Tuning a minibinder against a Shewanella UspA domain protein

The binder covers a largely hydrophobic surface of the Shewanella UspA domain protein, where an exposed strand edge lies beside a helix.

Target sequence: MGTHDILCPIDFSETSTHALGYAVEMASLYKVNIRLLNVMSLPNVAPDFGIVINGPTEQFQDPEAYANDKIKQIVAEVREQMPRGLMVHTNVRSGGVVEQILEEADEQKVGMIVIASNGLTGLSHLLNPNVAEAIANQAKCPVLVVK

Starting 86-residue minibinder: SERVALVANGKVLELDAKIVMEAFRIVQEVPEADDFSLIKEAIERMRKLGMTQKELKLFISGLRPRFRSLGIDKEKIFEEFERELN

Folding the sequences together gives this model.
């Protein structure tokens, strides 16, 4: 039996936070839990370019702890909106954004994915593939894409 | 007006977010009532939101996994929605 949770990938942008609002509404309506997922980009360049684009020095030393701290801030806001008795699960994964979102959805047997269009790639959306489109085409569950 | 796309079973329904969220609310109300007469009313309410026959079929089809996941006699409700739309 799957979790029937609503999976909402987040990248800490306003766009992903806006999509999360719809995820909270859906979870409340259907009385299911929310699962927040952040996928960390792995630094893959010898120069500091990848580290600099990910933020301050703390992020470079412990990227997972940095992501968890940002997630804790969002969880506080979501818990205020969620009915008592429904849970907010969190996870941080590393790797390819599409691959990791689909793996989380499959491993947790989620009932729906709510995802922002073009929000997960941040400043590089012009050069990156459309993550929302890839998820929608490959997911085994319904996907609500917030445009 | 903000747009959303509901994608399920290789099919895409793109609509105004308020319409889609209200349609979700309408359908959720029906399963709790367990009254098939309300299915006809629910369909008419969604038509008044501006959903076409094709959009209604896509929306209901996309909800099929959730009917099964709710662990209630929801398959009868889903089948009645399909009957009323066909």

All structures and binding effects here are computed estimates, untested by experiment. Residues belong to the binder unless marked as the target's. The binder's first strand pairs with the target's edge, and its first helix lies against the target's helix. Each candidate is compared with its parent, the best design so far.

Q: Strand residue V7 touches target A136 and pairs with target V143; F24, in the first helix, contacts target M26, Y30 and M112. Which is predicted to bind more tightly, V7I with F24Y or the parent?

A: The parent, by far. I7 keeps the same partners, but Y24 loses target M112. The added hydroxyl may suit this greasy patch poorly, though either substitution could be responsible.

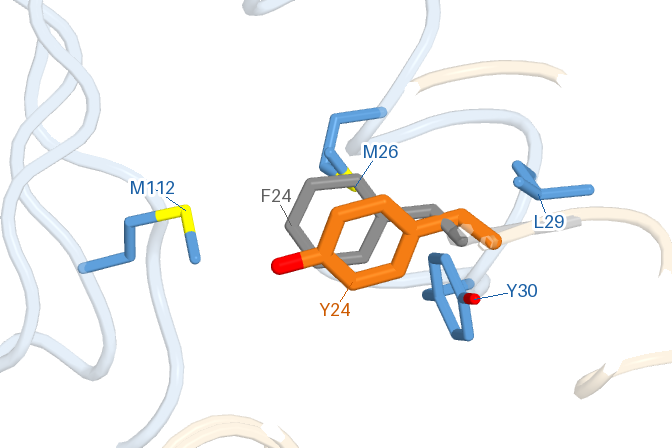
F24Y, old side chain gray and new orange, with target M26, Y30 and M112 in blue. The close-ups each come from a single predicted structure, whose polar contacts are dashed; only those that persist from model to model count as bonds in the text.

Q: Loop residue E2 hydrogen-bonds to target H18 and Y22. In the first helix, R25 touches target L29, and Q28 target L29 and Y30. Are E2D, R25K and Q28H together a gain or a loss?

A: A predicted gain, making this the parent. Those contacts persist, H28 hydrogen-bonds to the backbone of target L29, and F67 reaches target Y30. Either addition might help.

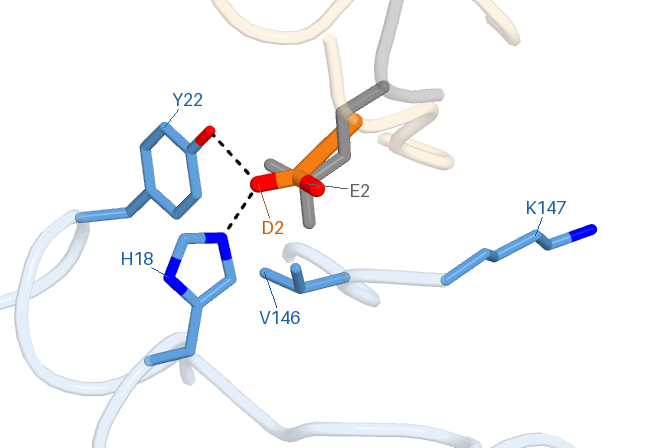
E2D beside target H18 and Y22.

Q: A5 pairs through its backbone with target V145, and F24 rests against target M26 and Y30. Is binding enhanced by A5L with F24M?

A: No, predicted binding is greatly diminished. L5 adds contact with target V145 and K147, and M24 keeps its neighbours, but M21, R66 and S69 lose contacts. Flexible methionine may brace the interface less well than a ring.

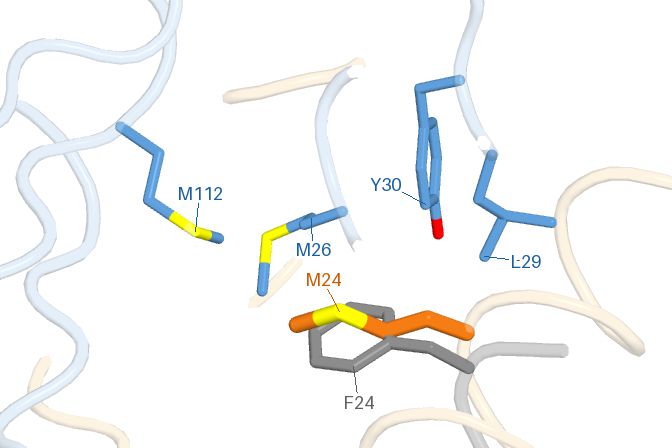
F24M near target M26 and Y30.

Q: Strand residue A8 and third-helix R66 touch target P142; loop residue I72 meets target Y30. A8Q, R66H and I72M: keep or toss?

A: Either, since modelled binding is about the same; the parent stays. Each replacement retains its partner, suggesting some freedom in side-chain shape.

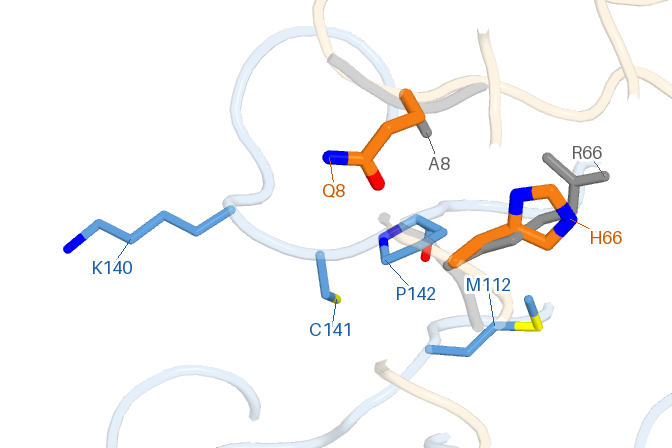
R66H and A8Q around target P142.

Q: D2 hydrogen-bonds to target H18 and Y22, while K25 touches target L29. Does D2E with K25R help, hurt or do neither?

A: It hurts predicted binding. Both restored residues keep the same partners, so the contacts do not explain the decline.

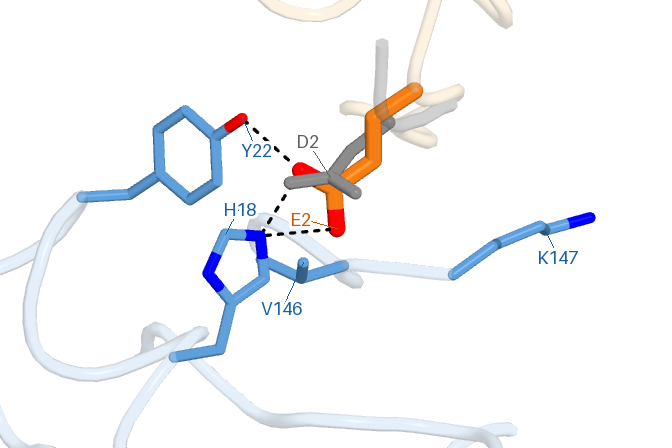
D2E beside target H18 and Y22.

Q: D2 bonds to target H18 and Y22, and along the strand R3 pairs with target K147 and L6 touches target L144. Which should bind more tightly, the parent or D2L, R3E and L6V together?

A: The parent, by a wide computed margin. The candidate cannot be placed reliably on the target. Losing polar bonds while shortening a hydrophobic side chain may unsettle the strand.

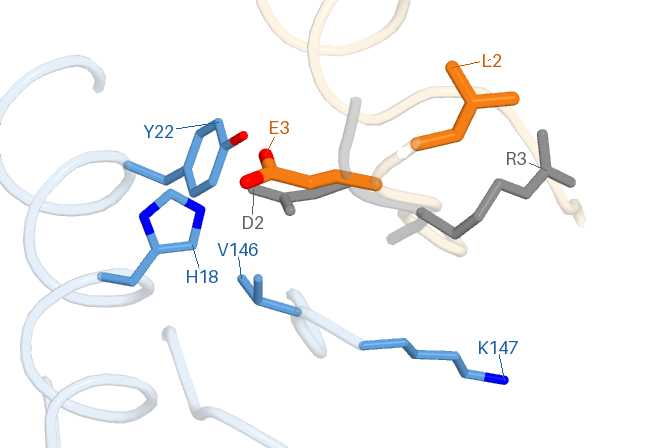
D2L and R3E laid onto the parent's pose, near target H18, Y22 and K147.

Q: K25 lies against target L29, and R66 against target P142. Would you call K25R with R66L a gain or a loss?

A: A large predicted gain, and the new parent. L66 contacts target M112 as well as target P142, while R25 only grazes target L29 and F24 loses target Y30. Leucine plausibly suits this nonpolar patch better than charged arginine, though its effect is not isolated.

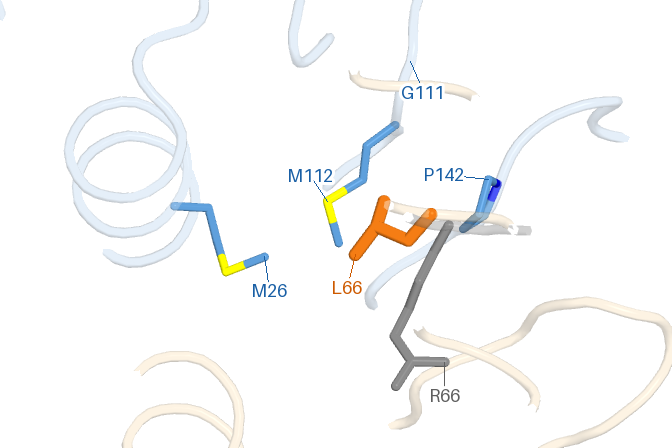
R66L with target M112 and P142.

Q: A17, in the first helix, touches target Y22, and L66 spans target M112 and P142. Do A17L and L66A enhance binding?

A: No, it is predicted to fall sharply. A66 no longer reaches target M112, and L17 meets target Y22 while D2 loses its packing there. Alanine may leave a gap, leucine may crowd the tyrosine, or both.

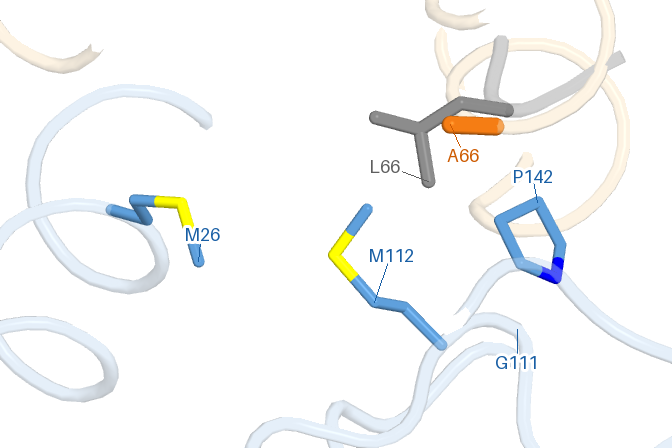
L66A near target M112 and P142.

Q: D2 bonds to target H18 and Y22, H28 touches target L29 and Y30, and third-helix F67 also meets that Y30. Keep or toss D2E, H28Q and F67H?

A: Either; predicted binding holds steady, and the parent remains. All three keep their partners, so this face of target Y30 seems to accept a more polar ring.

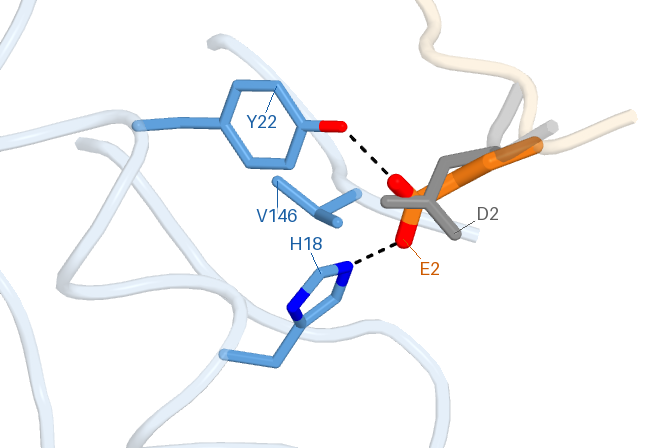
D2E with target H18, Y22 and V146.

Q: A17 sits against target Y22, and L66 against target M112 and P142. How would you rate A17K with L66Y: helpful, harmful or neutral?

A: Very harmful to modelled binding. K17 forms a salt bridge with target E25 and Y66 adds target G111, yet D2, E14 and M21 each lose packing. The larger side chains may disturb the surrounding fit, so an added salt bridge guarantees nothing.

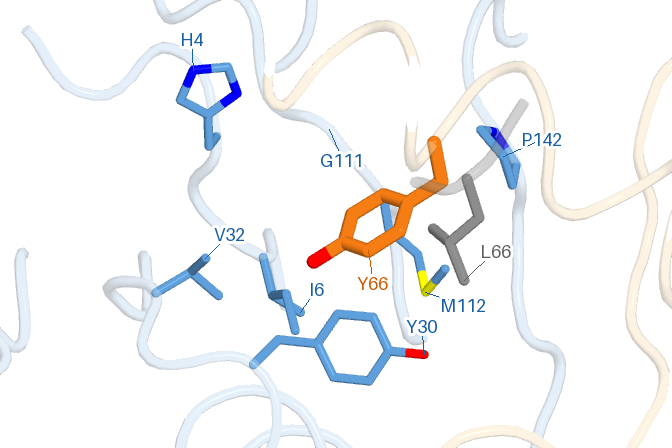
L66Y among target G111, M112 and P142.

Q: D2 bonds to target H18 and Y22, whereas third-helix E55 has no lasting target contact. Which binds more tightly in the prediction, D2E with E55D or the parent?

A: Neither, so the parent stays. E2 keeps the bonds and D55 remains disengaged, though L6 loses target L144. Either acid seems adequate at position 2, hinting that K25R caused the earlier decline alongside D2E.

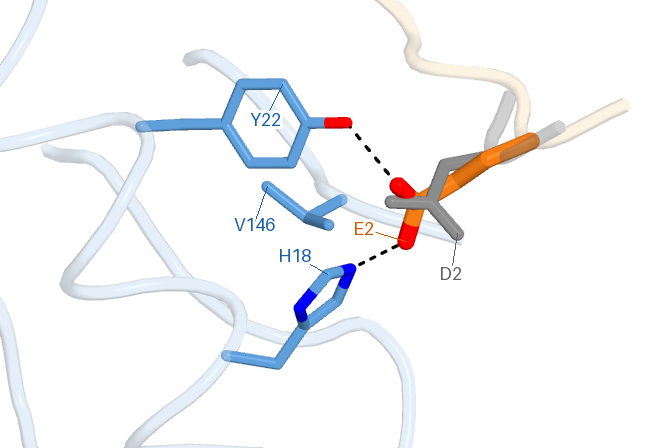
D2E near target H18 and Y22.

Q: A5 pairs with target V145, and F67 leans on target Y30. Is A5M with F67V a gain or a loss?

A: A predicted wash, leaving the parent in place. M5 adds packing against target V145, and V67 still reaches target Y30. Backbone pairing probably makes position 5 accommodating, which casts suspicion on F24M in the earlier A5L candidate.

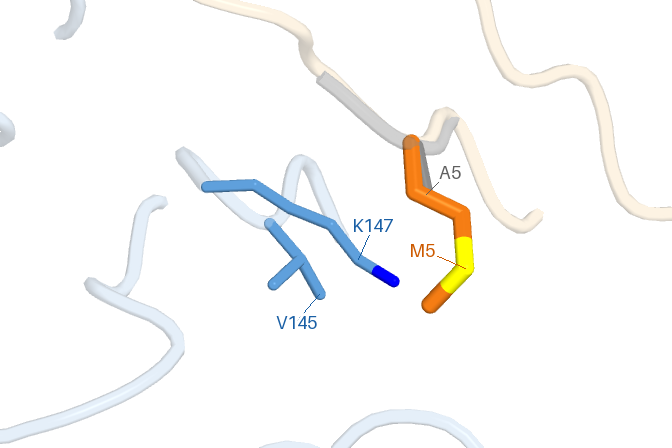
A5M beside target V145 and K147.

Q: V7 contacts target A136 and V143, while loop residue G71 brushes target H4. Is binding enhanced by V7I with G71T?

A: No, modelled binding is diminished. I7 keeps its contacts, and T71 has no stable partner. Both candidates carrying V7I fare worse, so space near target A136 may be tight, though neither tests it alone.

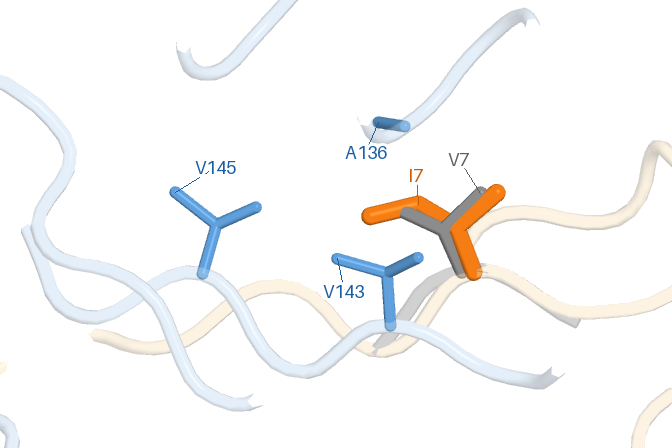
V7I with target A136, V143 and V145.

Q: R3 and A5 pair with target K147 and V145, and G71 skims target H4. R3E, A5V and G71N: keep or toss?

A: Either; computed binding is essentially unaffected, and the parent stands. V5 now touches target K147, and N71 settles against target H4. Strand pairing survives the charge reversal at position 3, presumably because it uses backbone atoms.

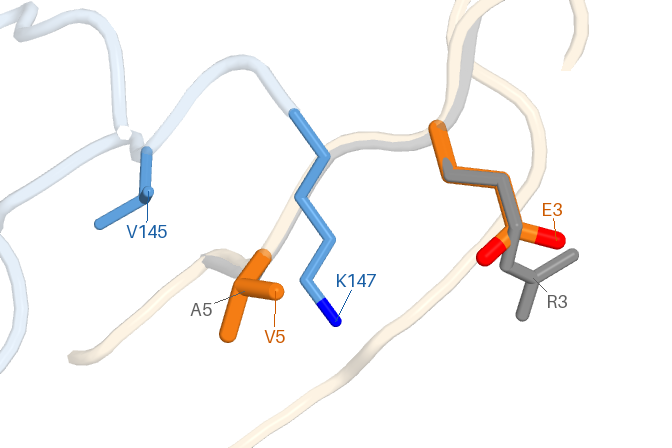
A5V and R3E beside target V145 and K147.

Q: D2 bonds to target H18 and Y22; E41, in the second helix, makes no consistent target contact. Does D2R with E41N help, hurt or do neither?

A: Neither, as predicted, so the parent is retained. N41 stays disengaged. R2 keeps target H18 and trades target Y22 for a backbone bond to target K147, which may compensate.

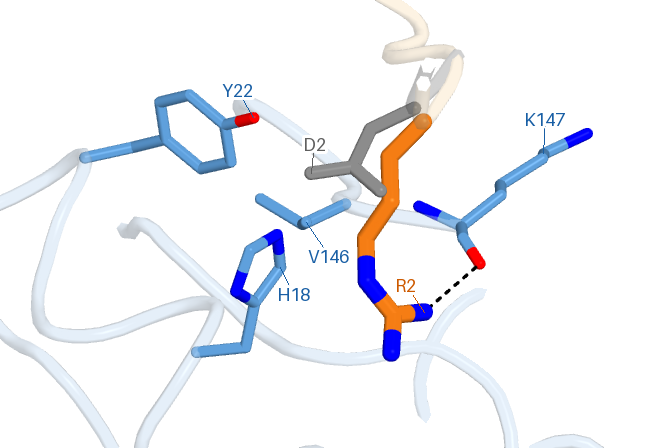
D2R among target H18, Y22 and K147.

Q: R3 pairs with target K147, and H28 covers target L29 and Y30. Between the parent and R3E with H28W, which is expected to bind more tightly?

A: They look equivalent, and the parent stays. The pairing holds and W28 covers the same residues, so the larger ring apparently offers little.

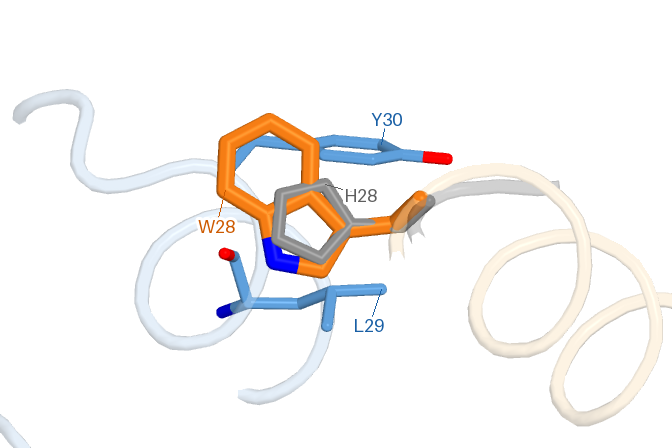
H28W against target L29 and Y30.

Q: D2 bonds to target H18 and Y22. First-helix M21 contacts target Y22, E25 and M26, and third-helix L70 contacts target Y30, V32 and G111. Are D2G, M21Y and L70V a gain or a loss?

A: A large predicted loss. G2 forfeits the hydrogen bonds, Y21 loses target Y22, and V70 retains only a glancing contact with target Y30. Any of these losses could contribute.

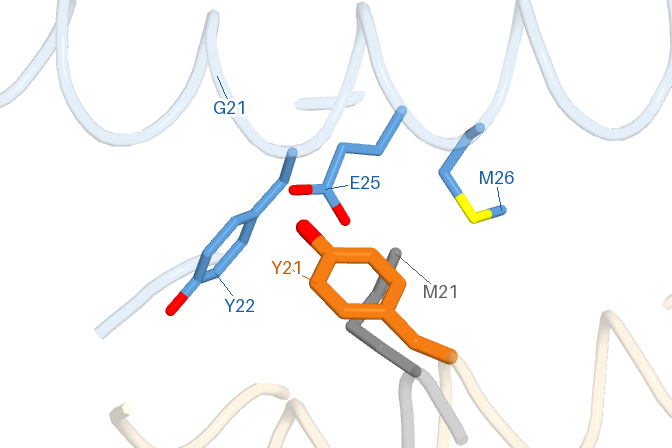
M21Y near target Y22, E25 and M26.

The best design overall is the K25R with R66L candidate, predicted to bind far better than the start. Since K25R restores the original residue, its net substitutions are E2D, Q28H and R66L.

Final sequence: SDRVALVANGKVLELDAKIVMEAFRIVHEVPEADDFSLIKEAIERMRKLGMTQKELKLFISGLRPLFRSLGIDKEKIFEEFERELN

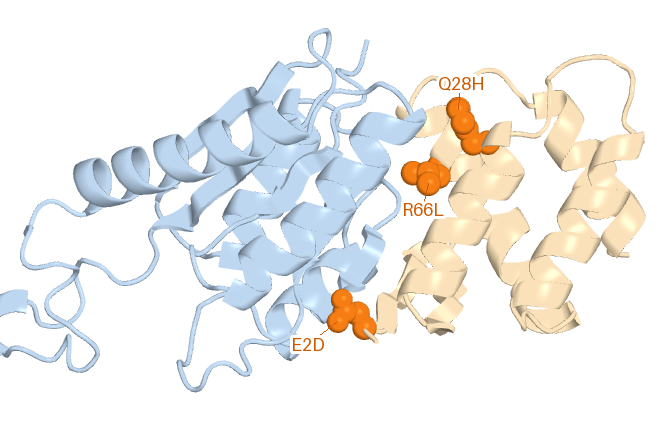
The final complex, target pale blue and binder pale orange, with side chains that differ from the start as orange spheres.

For this target, the predictions favor a strand whose positions 3, 5 and 7 pair with target K147, V145 and V143, with hydrophobic V4 and L6 against target L144. Around it they favor closely fitted nonpolar side chains: small A17 at target Y22, M21 and F24 at target M26, L70 near target Y30 and V32, and especially L66 across target M112 and P142. Position 2 appears to suit a side chain that can hydrogen-bond to target H18, with either charge. Positions 3, 5, 28 and 67 accept variety.

The changes to avoid, all inferred from combined substitutions, are extra bulk at 7 or 17, replacing M21 or F24, shortening L70, removing the polar group at 2, and making 66 charged, tiny or as large as tyrosine.